# Fitting a nanobody to a DUF1488 protein

How can a binder cover greasy side chains while satisfying the polar groups beside them? This site, on a DUF1488 domain-containing protein from Nitrobacteraceae, mixes hydrophobic residues with an aspartate, hydroxyls and exposed backbone.

Target: MALTDAGFTDYDIDRSVVLFTMMDDTTSVPCAISTDAMDQIEGVKRTSASQREQQFLRLRDKIGERASQKFIAVELEGKPPGIILRAIDFRG

Starting nanobody: QVQLVESGGGLVQPGGSLRLSCAASRSVSGLYLIGWYRQAPGKERESVASHIRGYGTKYADSVKGRFTISRDNAKNTVYLQMNSLKPEDTAVYYCTTGYPGDNGFSWGQGTQVTVSS

The two are predicted to dock like this:
């Protein structure tokens, strides 16, 4: 896996995303995953704001793998440029 | 936060050449990532050329052999040399850079390239 160490940074309530970083050696790559994507992965309708960090940690390996795939494909987007994961990124 | 300003776009005939420039507010010798992206009307933005330290240089299949990415450390500038231009290369071209650490990744504002007879 090209990127490692998916590290929770913050839950951005206003944008409905969890912010995290992925690492390549000492380089940090900015990333985000939508709360909808995390809920979809877990098959739940809603998760409270206070549970979003623990939700991310439970899903960390799956989130990291998908973020690494998009990074290698050079699918950068957002401000700043980085990896954004949405529900569509986890549909078969 | 790095500021990026693209230039060098314009109107060119098919078969012509352009060199796009991306002037950075920070040294380009420390870049982890250099990227050029483009967005044509009605299409999603796509990667055209990129270099990621440790992963090498990649070009989109549609531009291989025609486009070359480079940098000039003395001028803090990244380049995209575009040769043998085709009408399908018409798009707004965006520069991207990435440095280690928080807020090290940036977009430029874009420069228009139009390839038309």
């Amino acid at each position: 896996m090209a990127l490692t160490d998916a590290g929770f940074t913050d839950y951005d309530i206003d944008r409905s995303v969890v912010l995290f970083t992925m690492m390549d050696d000492t380089t940090s790559v900015p990333c985000a995953i939508s709360t909808d994507a995390m809920d979809q992965i877990e098959g739940v309708k809603r998760t409270s704001a206070s549970q979003r960090e623990q939700q991310f940690l439970r899903l960390r390996d799956k989130i990291g793998e998908r973020a690494s795939q998009k990074f290698i494909a050079v699918e950068l987007e957002g401000k700043p440029p980085g990896i954004i994961l949405r529900a569509i990124d986890f549909r078969g | 936060q790095v500021q990026l300003v693209e230039s060098g776009g314009g109107l060119v005939q098919p078969g012509g050449s352009l060199r796009l420039s991306c002037a950075a507010s920070r040294s380009v010798s420390g870049l982890y990532l250099i990227g050029w992206y483009r967005q044509a009307p009605g299409k999603e933005r796509e990667s055209v050329a990129s270099h990621i330290r440790g992963y090498g240089t990649k070009y989109a299949d549609s531009v291989k052999g025609r486009f070359t990415i480079s940098r000039d450390n003395a001028k803090n500038t990244v380049y995209l040399q575009m040769n043998s231009l085709k009408p399908e290369d018409t798009a707004v071209y965006y520069c991207t850079t990435g440095y280690p650490g928080d807020n090290g990744f940036s977009w430029g504002q874009g420069t228009q390239v139009t390839v038309s007879s």

Numbering is sequential along each chain, not an antibody scheme. Each trial changes the template, meaning the best nanobody so far. All structures, and all verdicts on binding, are computed rather than measured.

## CDR2 and CDR3

Q: G98, in CDR3, has no steady target contact. Is G98W predicted to weaken the interaction?

A: Yes, greatly. No reliable pose emerges. Tryptophan may be too bulky here, or the loop may need glycine's flexibility.

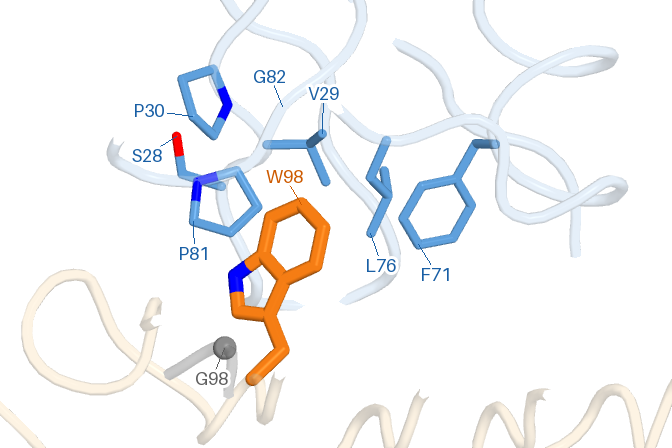
G98W near target V29, F71 and L76, with old side chains gray, new ones orange and target residues blue. Throughout, dashed lines are the polar contacts of just the one model drawn; the text follows the consensus of the predictions, so the two can differ.

Q: Y55, in CDR2, packs against target A2, D24 and I72, hydrogen-bonding to D24 and the A2 backbone. Should Y55P bind more tightly than the template?

A: No, far less tightly, with no dependable model of the complex. Proline cannot donate those hydrogen bonds and may distort the loop.

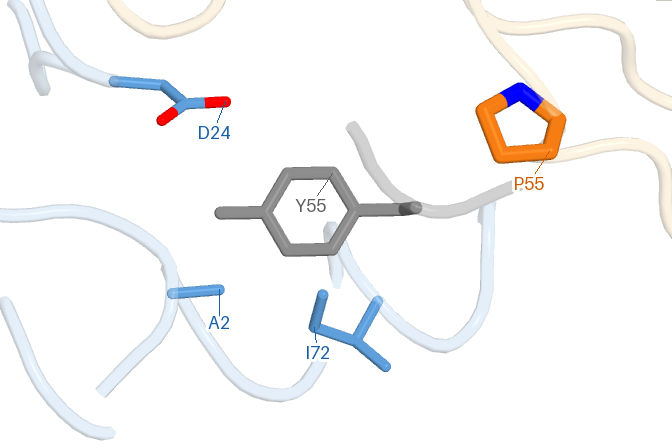
Y55P with target A2, D24 and I72.

Q: I52, also in CDR2, rests against target F71. Is I52F+Y55I a predicted upgrade?

A: No, a steep downgrade, with an uncertain placement. Isoleucine lacks tyrosine's hydroxyl and phenylalanine may crowd target F71, but neither change is isolated.

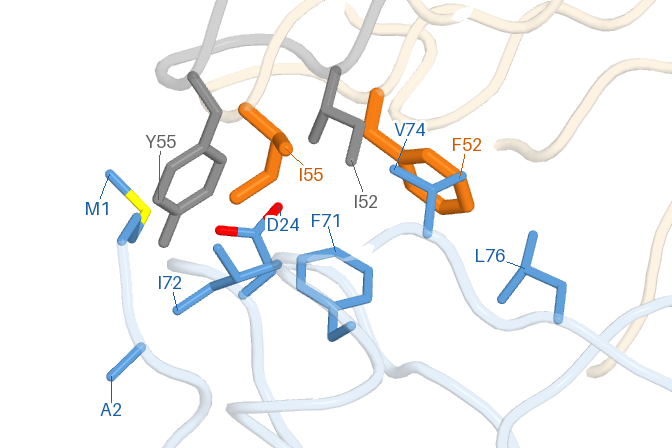
I52F+Y55I with target A2, D24, F71 and I72.

Q: S106, in CDR3, grazes target P81. Is Y55I+S106D expected to weaken the interaction?

A: Yes, severely, again without a convincing pose. Y55I is common to this pair and the previous one, which suggests, without proving, that position 55 needs its polar contacts.

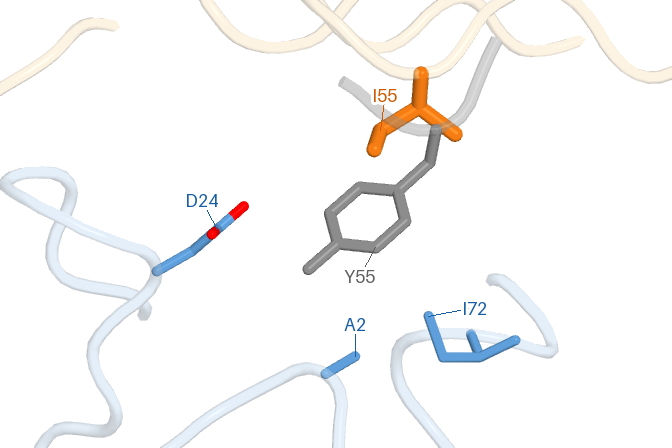
Y55I with target A2, D24 and I72.

Q: P100, in CDR3, brushes target T26 and T27. Should Y55R+P100S bind more tightly than the template?

A: Yes, more tightly, and it becomes the template. R55 keeps the contacts with target A2 and forms a salt bridge to D24, though packing on I72 goes. S100 hydrogen-bonds to target T27. Either new polar interaction could explain the gain.

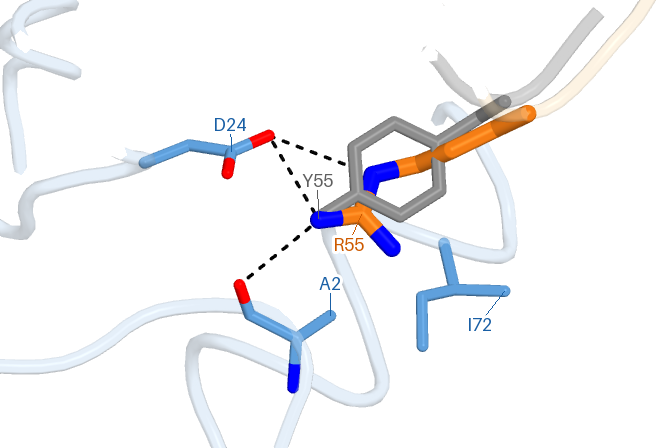
Y55R with target A2, D24 and I72.

## CDR3 and CDR1

Q: D102, in CDR3, only skims target S28. Is D102E a predicted upgrade?

A: No, more of a sidegrade, so the template stays. E102 finds no lasting partner. Binder L33 loses its packing on target F71 and L76, and binder G101 its backbone bond to target T26, apparently at little cost.

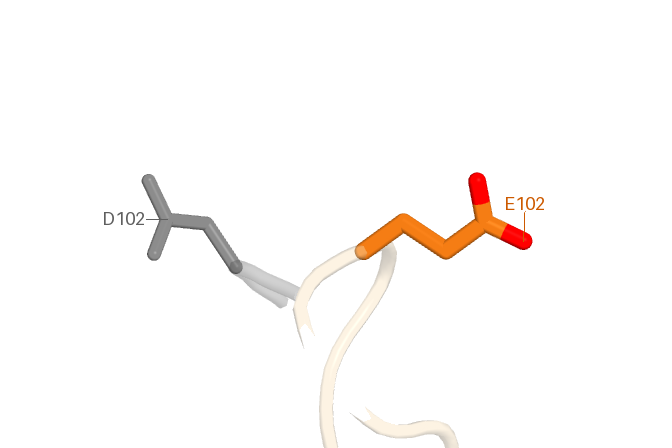
D102E, with no target residue close enough to draw.

Q: Neighboring N103 makes no steady target contact. Is N103P predicted to weaken the interaction?

A: No, the interaction is essentially unaffected, and the template stays. P103 also stays clear of the target, and the same L33 and G101 contacts lapse. This part of the loop seems to tolerate proline's rigidity.

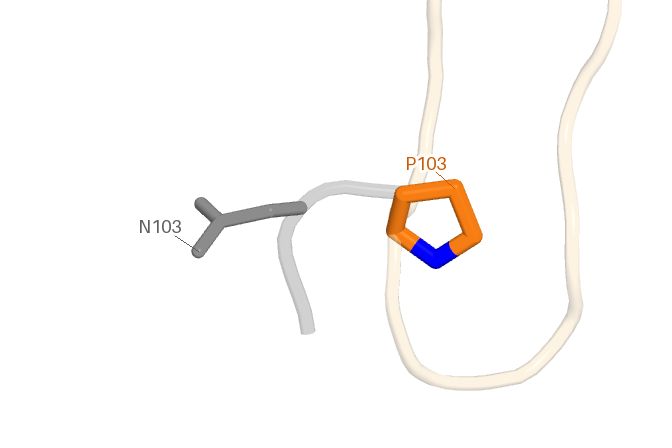
N103P, with no target residue close enough to draw.

Q: Y32, in CDR1, hydrogen-bonds to target D24 and packs against D24, T27 and F71. Should Y32V bind more tightly than the template?

A: No, far less tightly, and no trustworthy pose appears. Valine has no donor and is probably too short to span these residues.

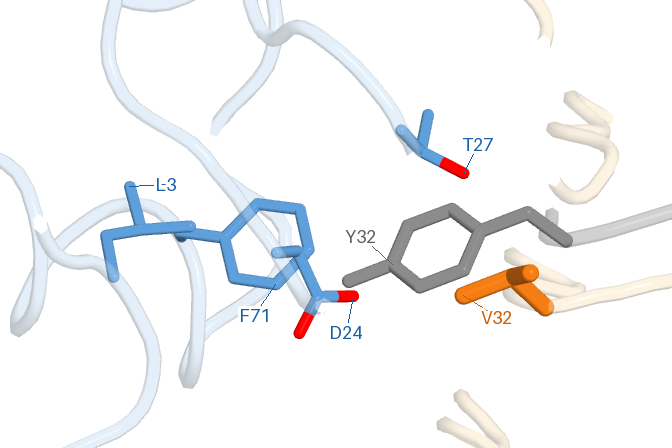
Y32V with target D24, T27 and F71.

Q: I34, in CDR1, has no persistent contact with the target. Is I34M a predicted upgrade?

A: Yes, an upgrade, and the new template. M34 has no steady contact either, but binder G101 gains a backbone hydrogen bond to target S28, and binder F105 now packs on target F71. Methionine may repack the nanobody's core and so reposition CDR3.

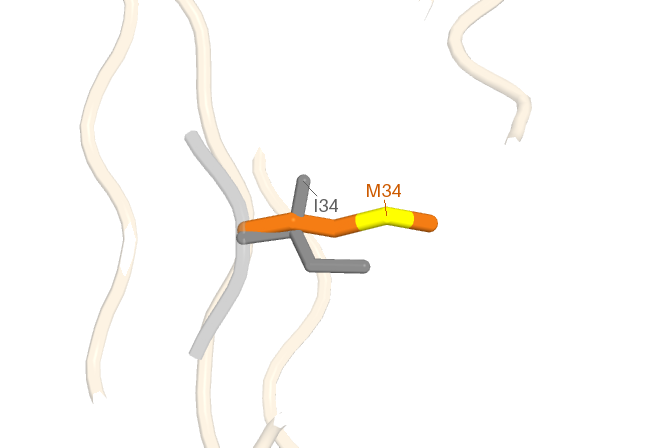
I34M, with no target residue close enough to draw.

Q: Binder Y32 and R55 both engage target D24. Is Y32R+R55S expected to weaken the interaction?

A: Yes, drastically, leaving the pose unresolved. Moving the positive charge sacrifices both the ring at 32 and the reach at 55, and either loss could be responsible.

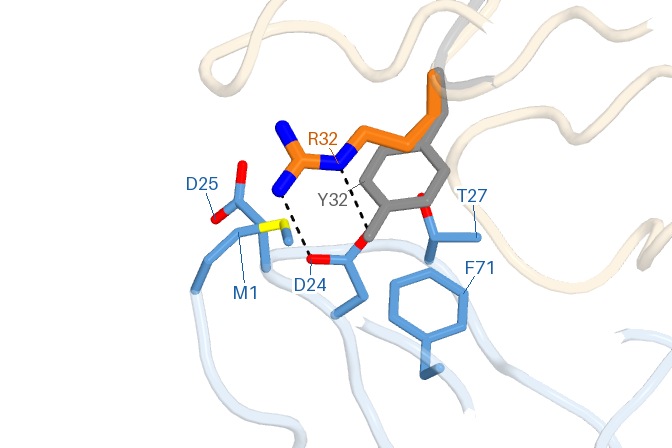
Y32R with target D24, T27 and F71.

Q: F105, in CDR3, packs against target T27, V29, P30, F71 and P81, while Y32 bonds to target D24. Should Y32H+F105Y bind more tightly than the template?

A: No, far less tightly. H32 keeps tyrosine's contacts. Y105 trades target T27 and V29 for L76, and binder G101 loses its bond to target S28. The added hydroxyl may suit this greasy patch poorly, though histidine could share the blame.

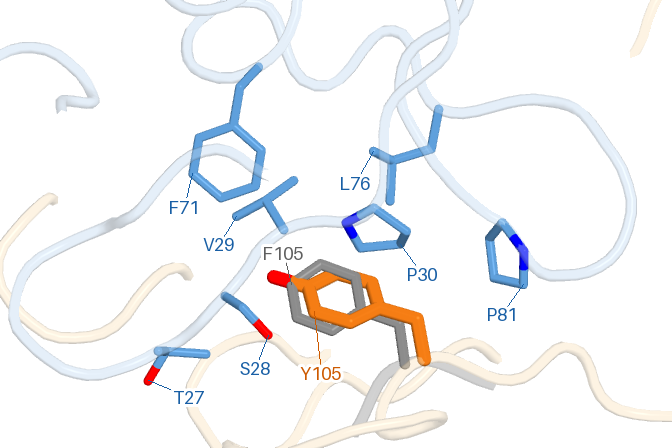
F105Y with target V29, P30, F71, L76 and P81.

Q: Y99, in CDR3, makes only glancing contact with target T27. Is Y99N a predicted upgrade?

A: No, a downgrade. N99 touches T27 just as lightly. The L33 and G101 contacts lost with D102E disappear again, but that was tolerated before, so contacts do not explain this result.

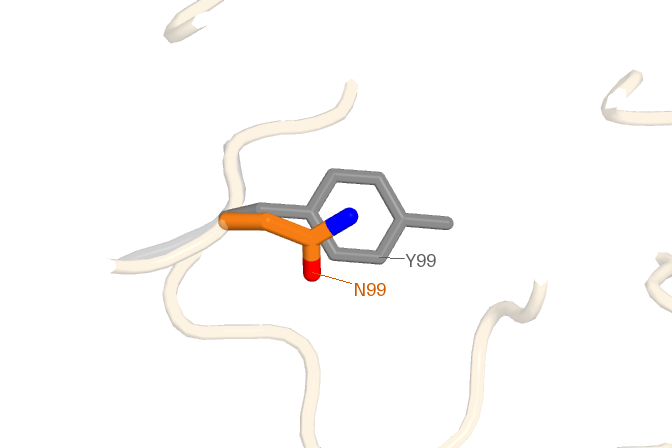
Y99N, with no target residue close enough to draw.

## Around CDR2 and the target's strand

Q: S50, in CDR2, sits against target V74. Is S50R predicted to weaken the interaction?

A: Yes, sharply, with no credible docking. A long, charged side chain probably fits badly against this hydrophobic neighbor.

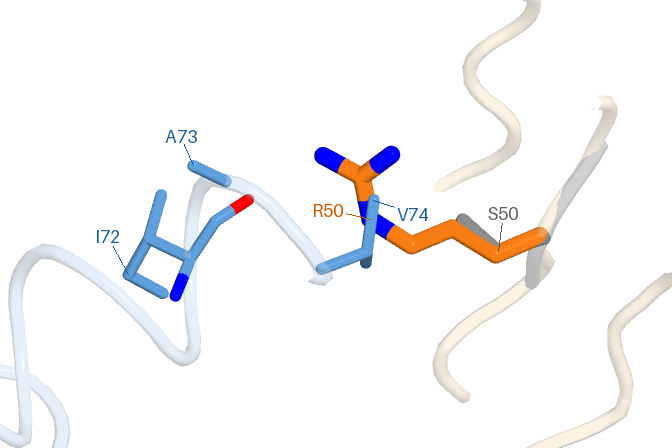
S50R with target I72, A73 and V74.

Q: With S50 on target V74 and S106 grazing target P81, should S50N+S106G bind more tightly than the template?

A: No, far less tightly. The pose shifts: N50 packs on target L76, and G106 has no steady contact. Binder Y32 and L33 leave target F71, and framework Y37 loses its bond to the target V74 backbone. Binder R45 also nears the like-charged target K79. Asparagine may crowd the interface, though glycine could contribute.

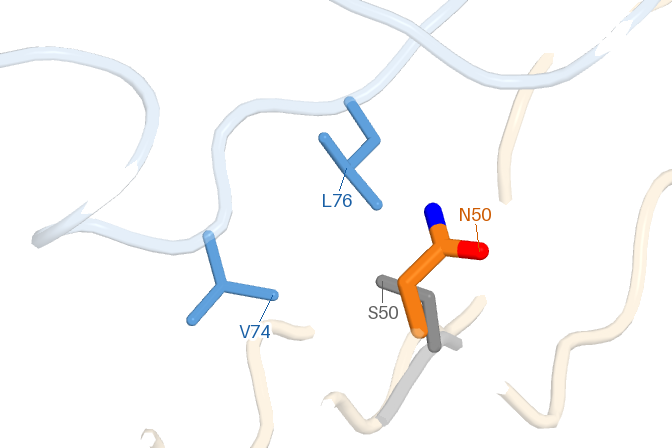
S50N with target V74 and L76.

Q: G101, in CDR3, makes backbone-to-backbone hydrogen bonds with target T26 and S28. Is G101L a predicted upgrade?

A: No, a major downgrade, with no well-defined pose. The pairing probably needs glycine's close approach or unusual backbone angles.

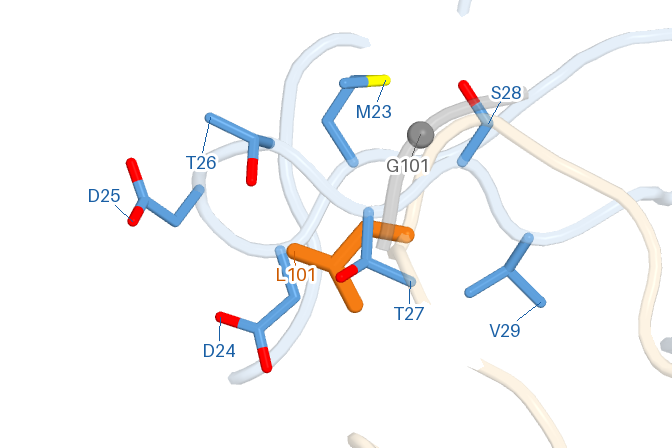
G101L with target T26, T27 and S28.

Q: Neither G30, in CDR1, nor G98 contacts the target consistently. Is G30S+G98Q expected to weaken the interaction?

A: Yes, heavily, and the placement becomes unreliable. Together with G98W, this suggests that position 98 has little room, although G30S is untested alone.

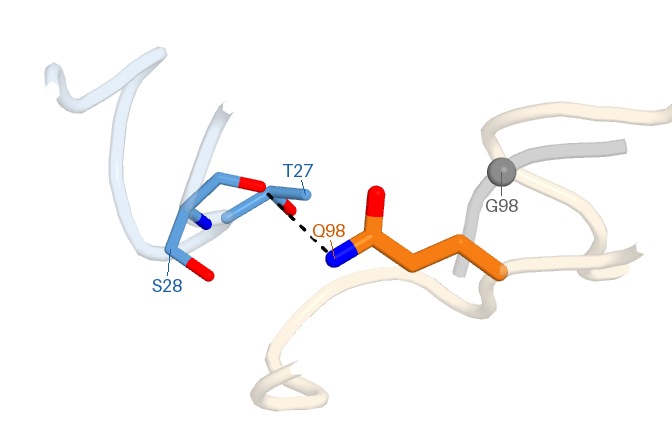
G98Q with target T27 and S28.

Q: F105 covers the target patch around V29, P30 and F71. Should F105M bind more tightly than the template?

A: No, far less tightly. M105 retains only target P81, and binder L33 and G101 lose contacts too. Hydrophobicity alone seems insufficient without phenylalanine's broad, flat ring.

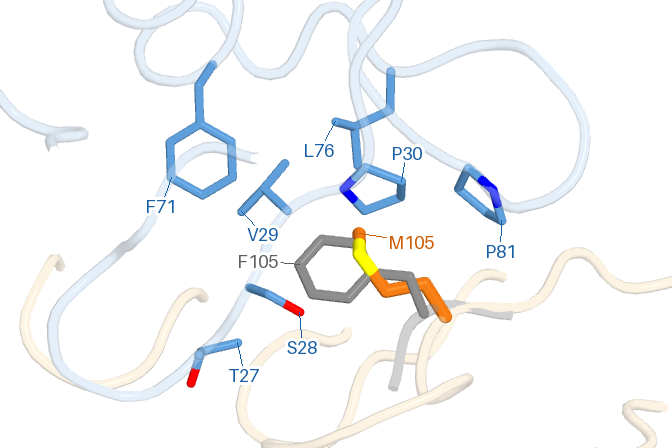
F105M with target V29, P30, F71 and P81.

Q: R55 forms a salt bridge with target D24 and hydrogen-bonds to the A2 backbone. Is R55W a predicted upgrade?

A: No, a large downgrade, without a believable pose. Tyrosine and arginine both carry donors at their far ends, whereas tryptophan's bulky ring probably cannot present its NH suitably.

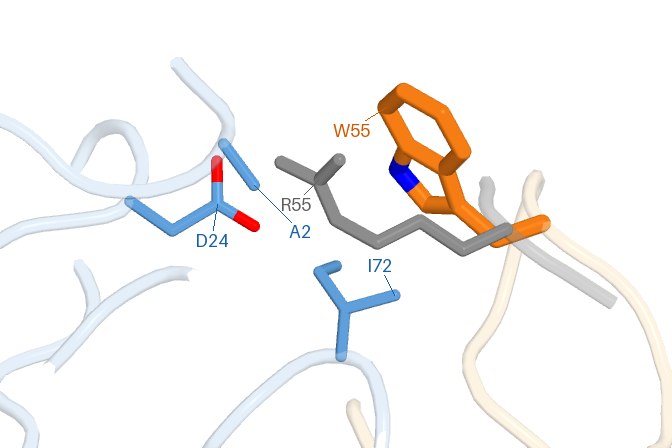
R55W with target A2, D24 and I72.

## The whole interface

The best design carries I34M+Y55R+P100S. It is predicted to bind far better than the start, with moderate confidence in the modelled interface.

Final nanobody: QVQLVESGGGLVQPGGSLRLSCAASRSVSGLYLMGWYRQAPGKERESVASHIRGRGTKYADSVKGRFTISRDNAKNTVYLQMNSLKPEDTAVYYCTTGYSGDNGFSWGQGTQVTVSS

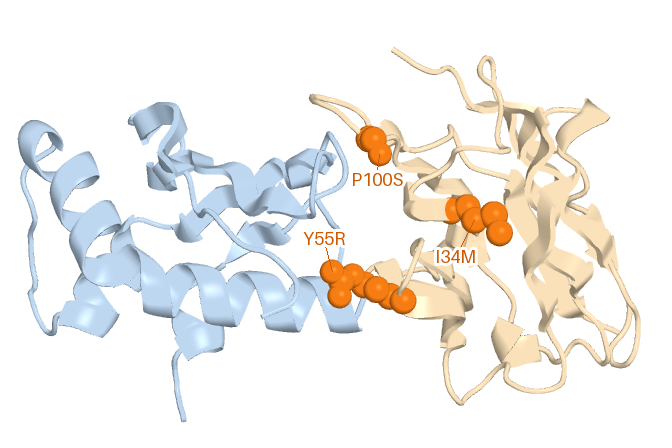
The final complex, with the target pale blue, the nanobody pale orange and changed side chains as orange spheres.

Around target D24, the predictions favor tyrosine at binder position 32 and a long donor at 55, with arginine in the best design. Along target T26 to S28, they favor glycine at 101 for backbone pairing, beside a hydrogen-bonding serine at 100 that was tested only with Y55R.

The target's hydrophobic surface is best met by phenylalanine at 105, supported by L33 and I52, with a small serine at 50 against target V74. Framework Y37 and W107, never varied, pack on target L76 and bond to nearby backbone. Behind the interface, methionine at 34 and tyrosine at 99 are preferred, while 102 and 103 tolerate the changes tried.

The predictions argue against enlarging positions 50, 98 or 101, giving up the ring at 32 or 105, and placing a short or nonpolar side chain, or tryptophan, at 55.